Target, adenosylmethionine decarboxylase from Bacteroidota (possibly a single domain): MNYTPGLHVLAEISTDATHLLADYAPLRQFYAERIGAYGLQAVGEVFHPFEGGGFTGVICLTESHLAVHTWPEFGLLTFDVYLSNFRRVNDGKARHLLEDTLSFFKATRYTSHEVRR

Starting nanobody: EVQLLESGGGLVQAGDSLRLSCAASGRTDDIRATGWFRQAPGKEREFVAAIYRYTGISYYADSVKGRFTISRDNAKNTVYLQMNSLKPEDTAIYYCAASESPDYDDYPEEDYYDYWGQGTQVTVSS

Here is the predicted structure of the unmutated complex.
């Protein structure tokens, strides 16, 4: 019986589309669709807007989590997704969610890092 | 609308290299993946390679793996196919295709792609 580490994908993303960083509703709907398409299951979510702009969003999944934090004043967001590999391999889905996020925000540049845990 | 323009095809000898280019123009912001397909005379069009727009994750048909490399330059809206160690069986019209679909696992299927170029001929002689 061996624990198989999951994949944690982290990114810092820049965008000129600052309106997407200010209002969480389009992103929430987008992630609901993508999570469903990948056969992942959300069990809860919190999206919290901040006075002065930006928001924090966290989605709890049966197979771990996804989080986004935006700063419209810097044209910047941070993204992370951690998917466990306990019942099945989800590495591809974690990388697809990064690609989805980059596309949604019309990223102009980004950095990313992958961690096994 | 998105227009795709392939270039770089030609006649070469077996063992030579060619680099194909696919330049995208128009409303390119929603492109998520670009692929190359090829069609030899009398055969069905087949998948060659694909690349995700942002991460650069790439896939190859078994017949070209290790010989062909797909890459992209997002600043120029251009995707390249570097074809090394060319063989006569690589002779075909090569088509560039682009997709706006988030269903990335469908990358080998023609129906995944929304836009197609006119094709460029690659001929590899013995």
């Amino acid at each position: 019986m061996n624990y198989t580490p999951g994949l944690h994908v982290l990114a810092e993303i820049s965008t000129d589309a600052t309106h997407l960083l200010a209002d969480y509703a389009p992103l929430r709907q987008f992630y609901a669709e993508r999570i469903g398409a990948y056969g992942l299951q959300a069990v809860g979510e919190v999206f919290h807007p901040f006075e002065g702009g930006g928001f924090t969003g966290v989605i709890c999944l049966t197979e771990s989590h996804l989080a986004v934090h935006t700063w419209p004043e810097f044209g910047l967001l941070t993204f992370d997704v951690y998917l466990s590999n306990f019942r099945r391999v989800n590495d591809g889905k974690a990388r697809h969610l990064l690609e989805d996020t980059l596309s949604f925000f019309k990223a102009t540049r980004y950095t990313s890092h992958e961690v096994r845990r | 609308e998105v227009q795709l323009l392939e270039s770089g095809g030609g006649l070469v000898q077996a063992g030579d290299s060619l680099r194909l280019s696919c330049a995208a123009s128009g409303r390119t912001d929603d492109i998520r993946a670009t692929g190359w397909f090829r069609q030899a005379p009398g055969k069905e069009r087949e998948f060659v390679a694909a690349i995700y727009r942002y991460t650069g994750i790439s896939y190859y048909a078994d017949s070209v793996k290790g010989r062909f490399t797909i890459s992209r330059d997002n600043a120029k809206n251009t995707v390249y196919l570097q074809m090394n160690s060319l063989k006569p069986e690589d002779t075909a019209i090569y088509y560039c295709a682009a997709s706006e679909s988030p269903d990335y696992d469908d990358y080998p299927e023609e129906d995944y792609y929304d836009y197609w170029g006119q094709g460029t001929q690659v001929t590899v002689s013995s």

The site centered on the target helix running through Arg95 to Phe104, flanked by a second helical stretch bearing Arg34 and a strand bearing Tyr110. The binder began with CDR2 against His96 and Glu99, CDR3 reaching Arg34, and its CDR1 residue Arg32 in a salt bridge with target Asp100. Numbering is sequential along each chain. All structures and outcomes here were computed, and experiments might show something different.

The first variant was Y52K/P102E. Binder Tyr52 had hydrogen-bonded to target His96 and lain against Glu99, while Pro102 had met target Arg34 through packing and a backbone hydrogen bond. The prediction classed this variant as strongly affinity-reducing. No reliable bound arrangement emerged. Charged side chains may have been poor replacements for packed rings, though neither substitution was tested alone.

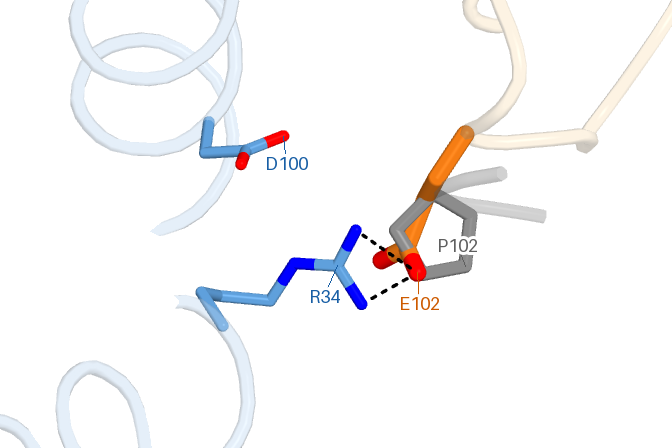
P102E near target Arg34 and Asp100, with the old side chain gray, the new one orange and target residues blue. Only one of the repeated predictions is pictured each time, with dashes for its possible hydrogen bonds; the text follows the consensus of the predictions, so the two can differ.

Y54F/Y104F removed the hydroxyls from two binder tyrosines. Tyr54 had rested on target Glu99, Leu102 and Ser103, with backbone hydrogen bonds to Glu99 and Tyr110, and Tyr104 in CDR3 had covered target His96 and Glu99. This binder was predicted to underperform the starting design by a wide margin. Its placement was uncertain, and since both rings remained, at least one hydroxyl probably mattered.

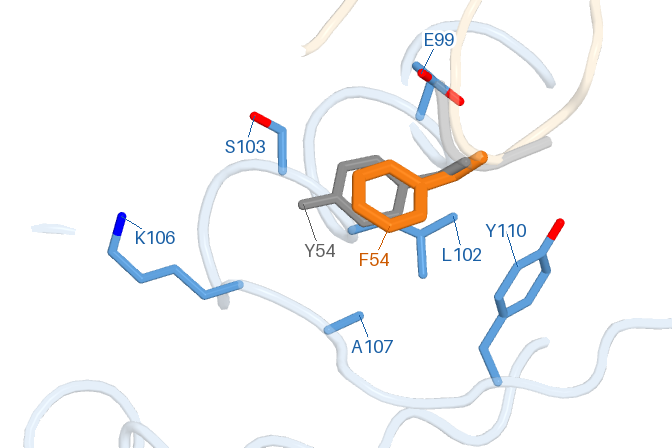
Y54F among target Glu99, Leu102, Ser103, Ala107 and Tyr110.

T55G/D103V altered both CDR2 and CDR3. Binder Thr55 had touched target Leu98 and hydrogen-bonded to Glu99, and binder Asp103 had formed a salt bridge with Arg34. The computed effect on binding was strongly negative. The model could not settle on a complex, perhaps because glycine gave up packing and loosened the loop while valine removed a charge pair.

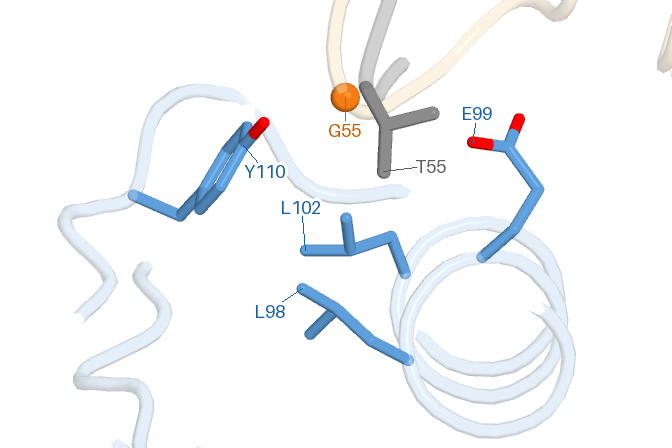
T55G laid onto the earlier pose, beside target Leu98, Glu99, Leu102 and Tyr110.

Y54H changed only the CDR2 tyrosine lying on target Glu99, Leu102 and Ser103. As modeled, it appeared to impair binding severely. No dependable pose was found, suggesting that the smaller, more polar histidine ring could not cover this surface as tyrosine had.

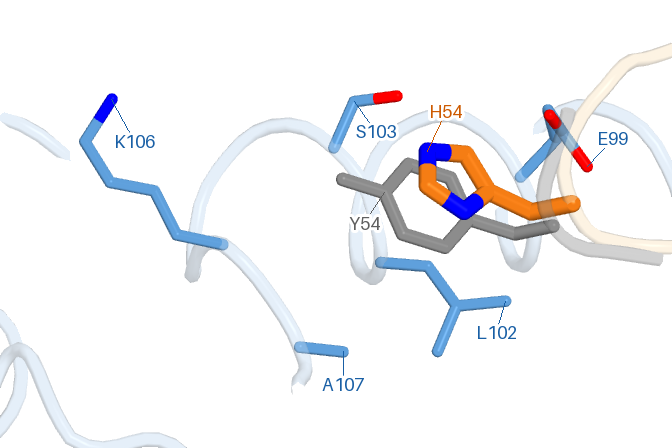
Y54H with target Glu99, Leu102, Ser103, Lys106 and Ala107.

Y52F/Y59G replaced two CDR2 residues near target His96: Tyr52 had hydrogen-bonded to it, and Tyr59 had only grazed it. Grafting these substitutions onto the starting design left its predicted grip about the same, and they were not kept. Phe52 still leaned on His96, Gly59 made no lasting contact, and binder Asp103 lost its salt bridge to Arg34. The ring at position 52 therefore seemed sufficient without its hydroxyl.

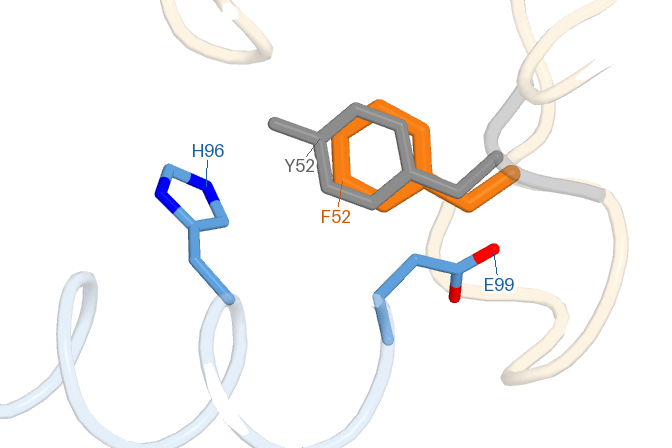
Y52F beside target His96 and Glu99.

Y54I/Y104L put branched aliphatic side chains where binder Tyr54 had met target Glu99, Leu102 and Ser103, and where Tyr104 had met His96 and Glu99. The predicted classification was sharply affinity-reducing. The binder could not be placed with confidence. Hydrophobicity alone may have been insufficient at position 54, although the second substitution clouded that reading.

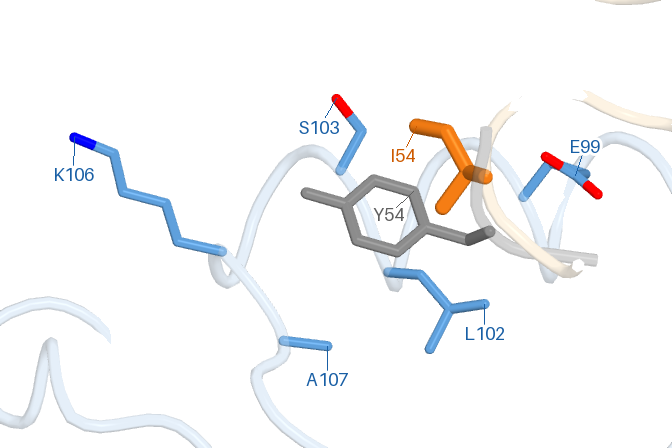
Y54I against target Glu99, Leu102, Ser103, Lys106 and Ala107.

R53Y replaced a CDR2 arginine whose contact had been a backbone hydrogen bond to target Glu99. The resulting binder was expected to fall far short of the starting design. It had no convincing pose. The backbone contact did not explain this, though loop shape or positive charge near an acidic surface might have mattered.

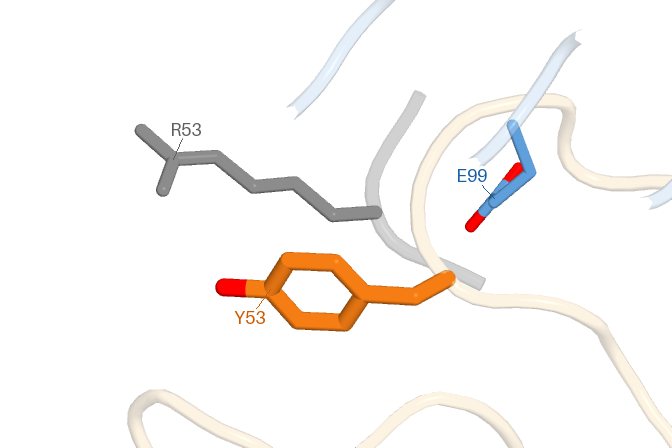
R53Y next to target Glu99.

Y59F/D105L changed binder Tyr59 in CDR2 and Asp105 in CDR3, each of which had just brushed target His96. The effect on predicted binding was heavily negative, and no clear complex formed. Such faint contacts offered little explanation. Because glycine had been tolerated at position 59, suspicion fell more on the loss of Asp105.

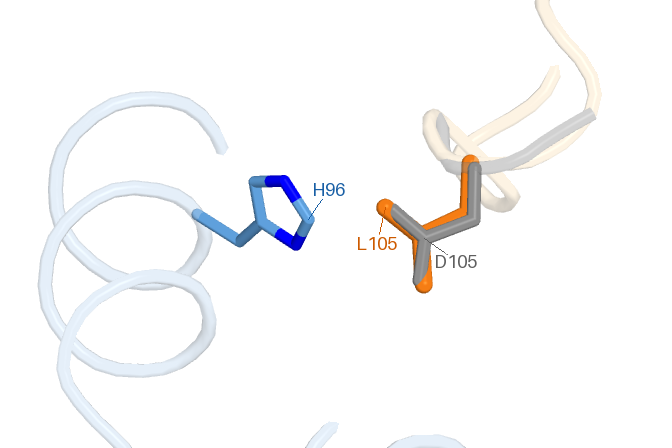
D105L laid onto the earlier pose, near target His96.

T55L/Y104G enlarged one binder side chain and removed another. Thr55 had sat against target Leu98 and hydrogen-bonded to Glu99, while Tyr104 had lain over His96 and Glu99. In the model, the pair appeared to enhance binding greatly, and this became the best design so far.

Leu55 kept the backbone bond to Glu99 and extended its packing to target Leu102 and Tyr110, whereas Gly104 merely skimmed Arg34. Binder Ile57 and Tyr59 closed onto His96, with Tyr59 adding a hydrogen bond. The binder gave up the Arg32 salt bridge and the hydrogen bonds from Tyr52 and Pro102. Leucine plausibly filled a hydrophobic patch while glycine made room around His96, but their contributions could not be separated.

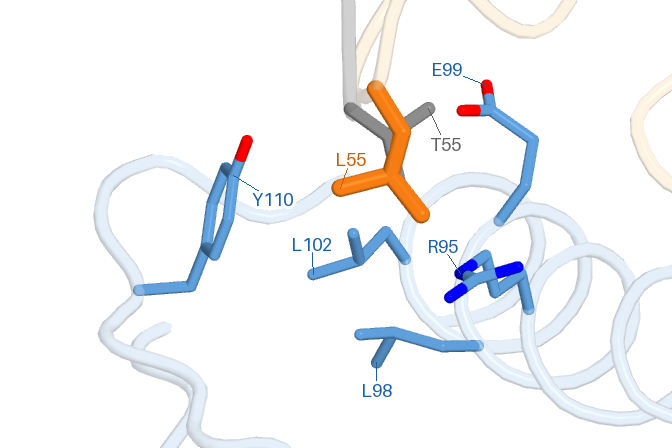
T55L among target Arg95, Leu98, Glu99, Leu102 and Tyr110.

L55S exchanged the new leucine, seated on target Leu98, Glu99, Leu102 and Tyr110, for a small polar residue. Introducing it into the best design so far greatly loosened the predicted grip. The pose became unreliable, consistent with this patch needing nonpolar bulk.

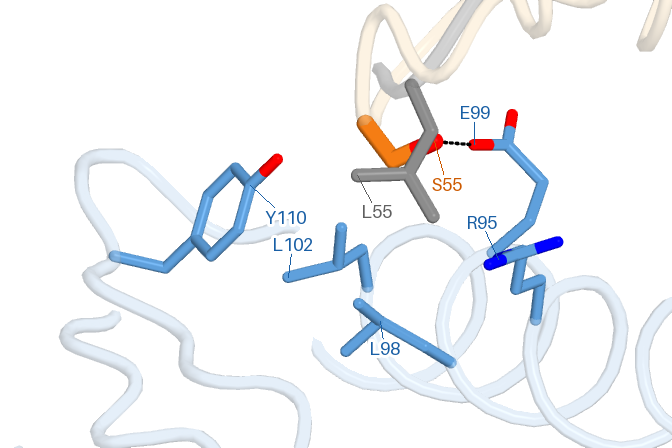
L55S facing target Arg95, Leu98, Glu99, Leu102 and Tyr110.

In R53K/P102I, binder Arg53 had supplied a backbone bond to target Glu99, and Pro102 had by now come to rest on target Ser103. The variant was computed to be affinity-enhancing, and both substitutions were carried forward. Lys53 preserved the backbone bond and, unlike tyrosine earlier, the positive charge. Ile102 reached target Phe30, a nonpolar contact that may have helped, although neither change was isolated.

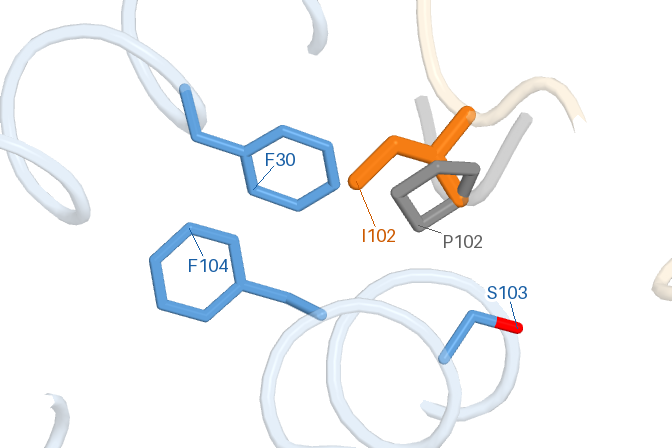
P102I near target Phe30, Ser103 and Phe104.

Y54L replaced a binder tyrosine that now spanned target Glu99, Leu102, Ser103, Ala107 and Tyr110 and hydrogen-bonded to the Ala107 backbone. This binder was predicted to trail the best design so far badly, with no well-defined pose. Leucine offered neither a broad ring nor a hydroxyl, and a need for both would also fit the variants carrying phenylalanine, histidine and isoleucine here.

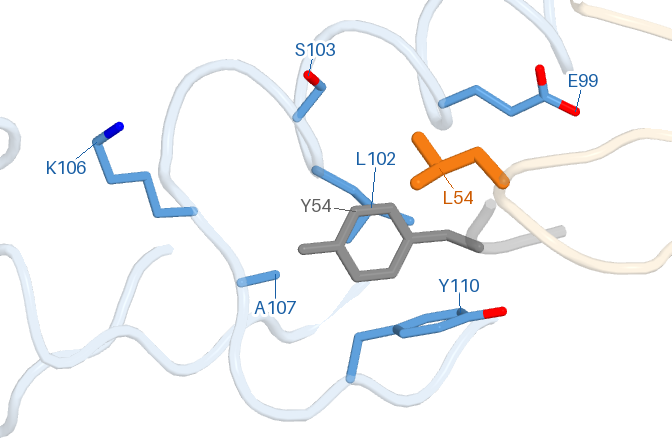
Y54L surrounded by target Glu99, Leu102, Ser103, Ala107 and Tyr110.

Y52I/L55D took the binder's Tyr52 ring off target His96 and Glu99 and placed an acid where Leu55 had contacted Leu98, Leu102 and Tyr110. The modeled effect on binding was very negative. No trustworthy complex resulted. Aspartate would probably be costly to bury on a nonpolar patch beside Glu99, and losing the ring may have added to that.

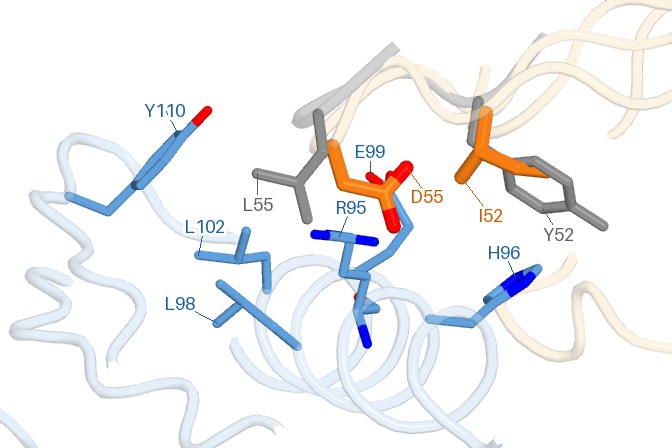
Y52I/L55D laid onto the earlier pose, with target His96, Leu98, Glu99, Leu102 and Tyr110.

D103W replaced a CDR3 aspartate that no longer held any steady contact with the target. When modeled, it appeared to enhance binding, and it joined the best design so far. Trp103 spread across target Phe30, Arg34, Asp100 and Ser103. As a lone substitution it accounted for the gain, probably because its large indole bridged the two helices and suited both aromatic and arginine neighbors.

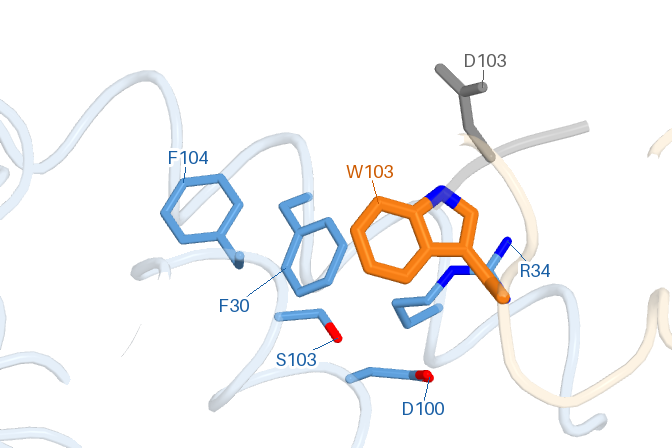
D103W with the old binder laid onto the new pose, among target Phe30, Arg34, Asp100, Ser103 and Phe104.

Y52V/Y59H shortened two CDR2 side chains. Tyr52 had pressed on target His96 and Glu99, and Tyr59 had both touched and hydrogen-bonded to His96. Adding the pair to the best design so far substantially weakened its computed hold, so it was dropped. Val52 reached only Glu99, and His59 had no stable partner. The pose shifted, separating binder Arg32 from target Ser103 and Trp103 from Phe30, which suggested that contacts around His96 had helped orient the whole nanobody.

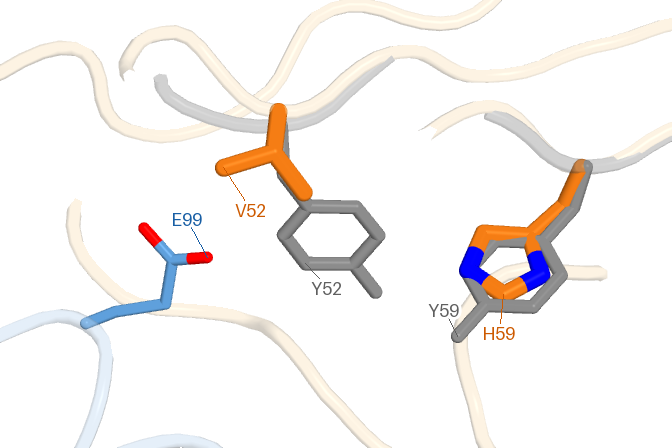
Y52V/Y59H with the old binder laid onto the new pose, near target Glu99.

The best design overall carried R53K/T55L/P102I/D103W/Y104G. It had a confidently modeled interface and was predicted to bind far better than the start.

Final sequence: EVQLLESGGGLVQAGDSLRLSCAASGRTDDIRATGWFRQAPGKEREFVAAIYKYLGISYYADSVKGRFTISRDNAKNTVYLQMNSLKPEDTAIYYCAASESIWGDDYPEEDYYDYWGQGTQVTVSS

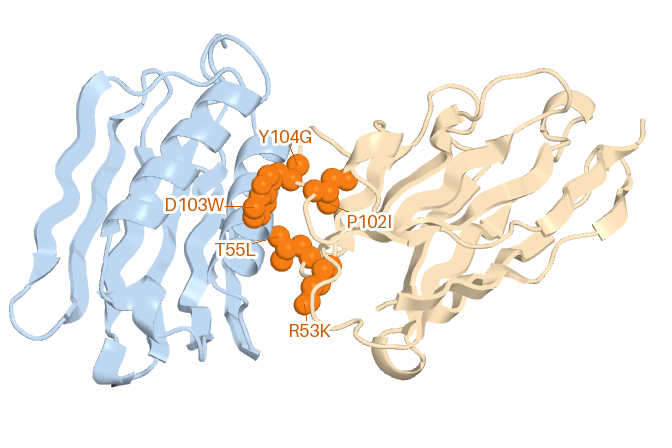
The whole final complex, with the target pale blue, the binder pale orange and side chains that differ from the start as orange spheres.

The predictions favored a binder whose CDR2 backbone, at positions 53 to 55, hydrogen-bonded to target Glu99. Around that anchor they preferred tyrosine at 54, reaching target Ala107, and leucine at 55, covering Leu98, Leu102 and Tyr110. Position 53 accepted either arginine or lysine. An aromatic ring at 52, together with Ile57 and Tyr59, enclosed target His96.

In CDR3, they favored tryptophan at 103 between the helices, alongside Gly104, whose backbone bonded to target Asp100, and Asp105, which ended in a salt bridge with Arg34. Ile102 was absent from the final contacts, leaving its role uncertain. The predictions argued against replacing Tyr54, putting small polar or acidic residues at 55, or placing tyrosine at 53. On the weaker evidence of paired substitutions, they also discouraged glycine at 55 and losing the ring at 52 or the acid at 105.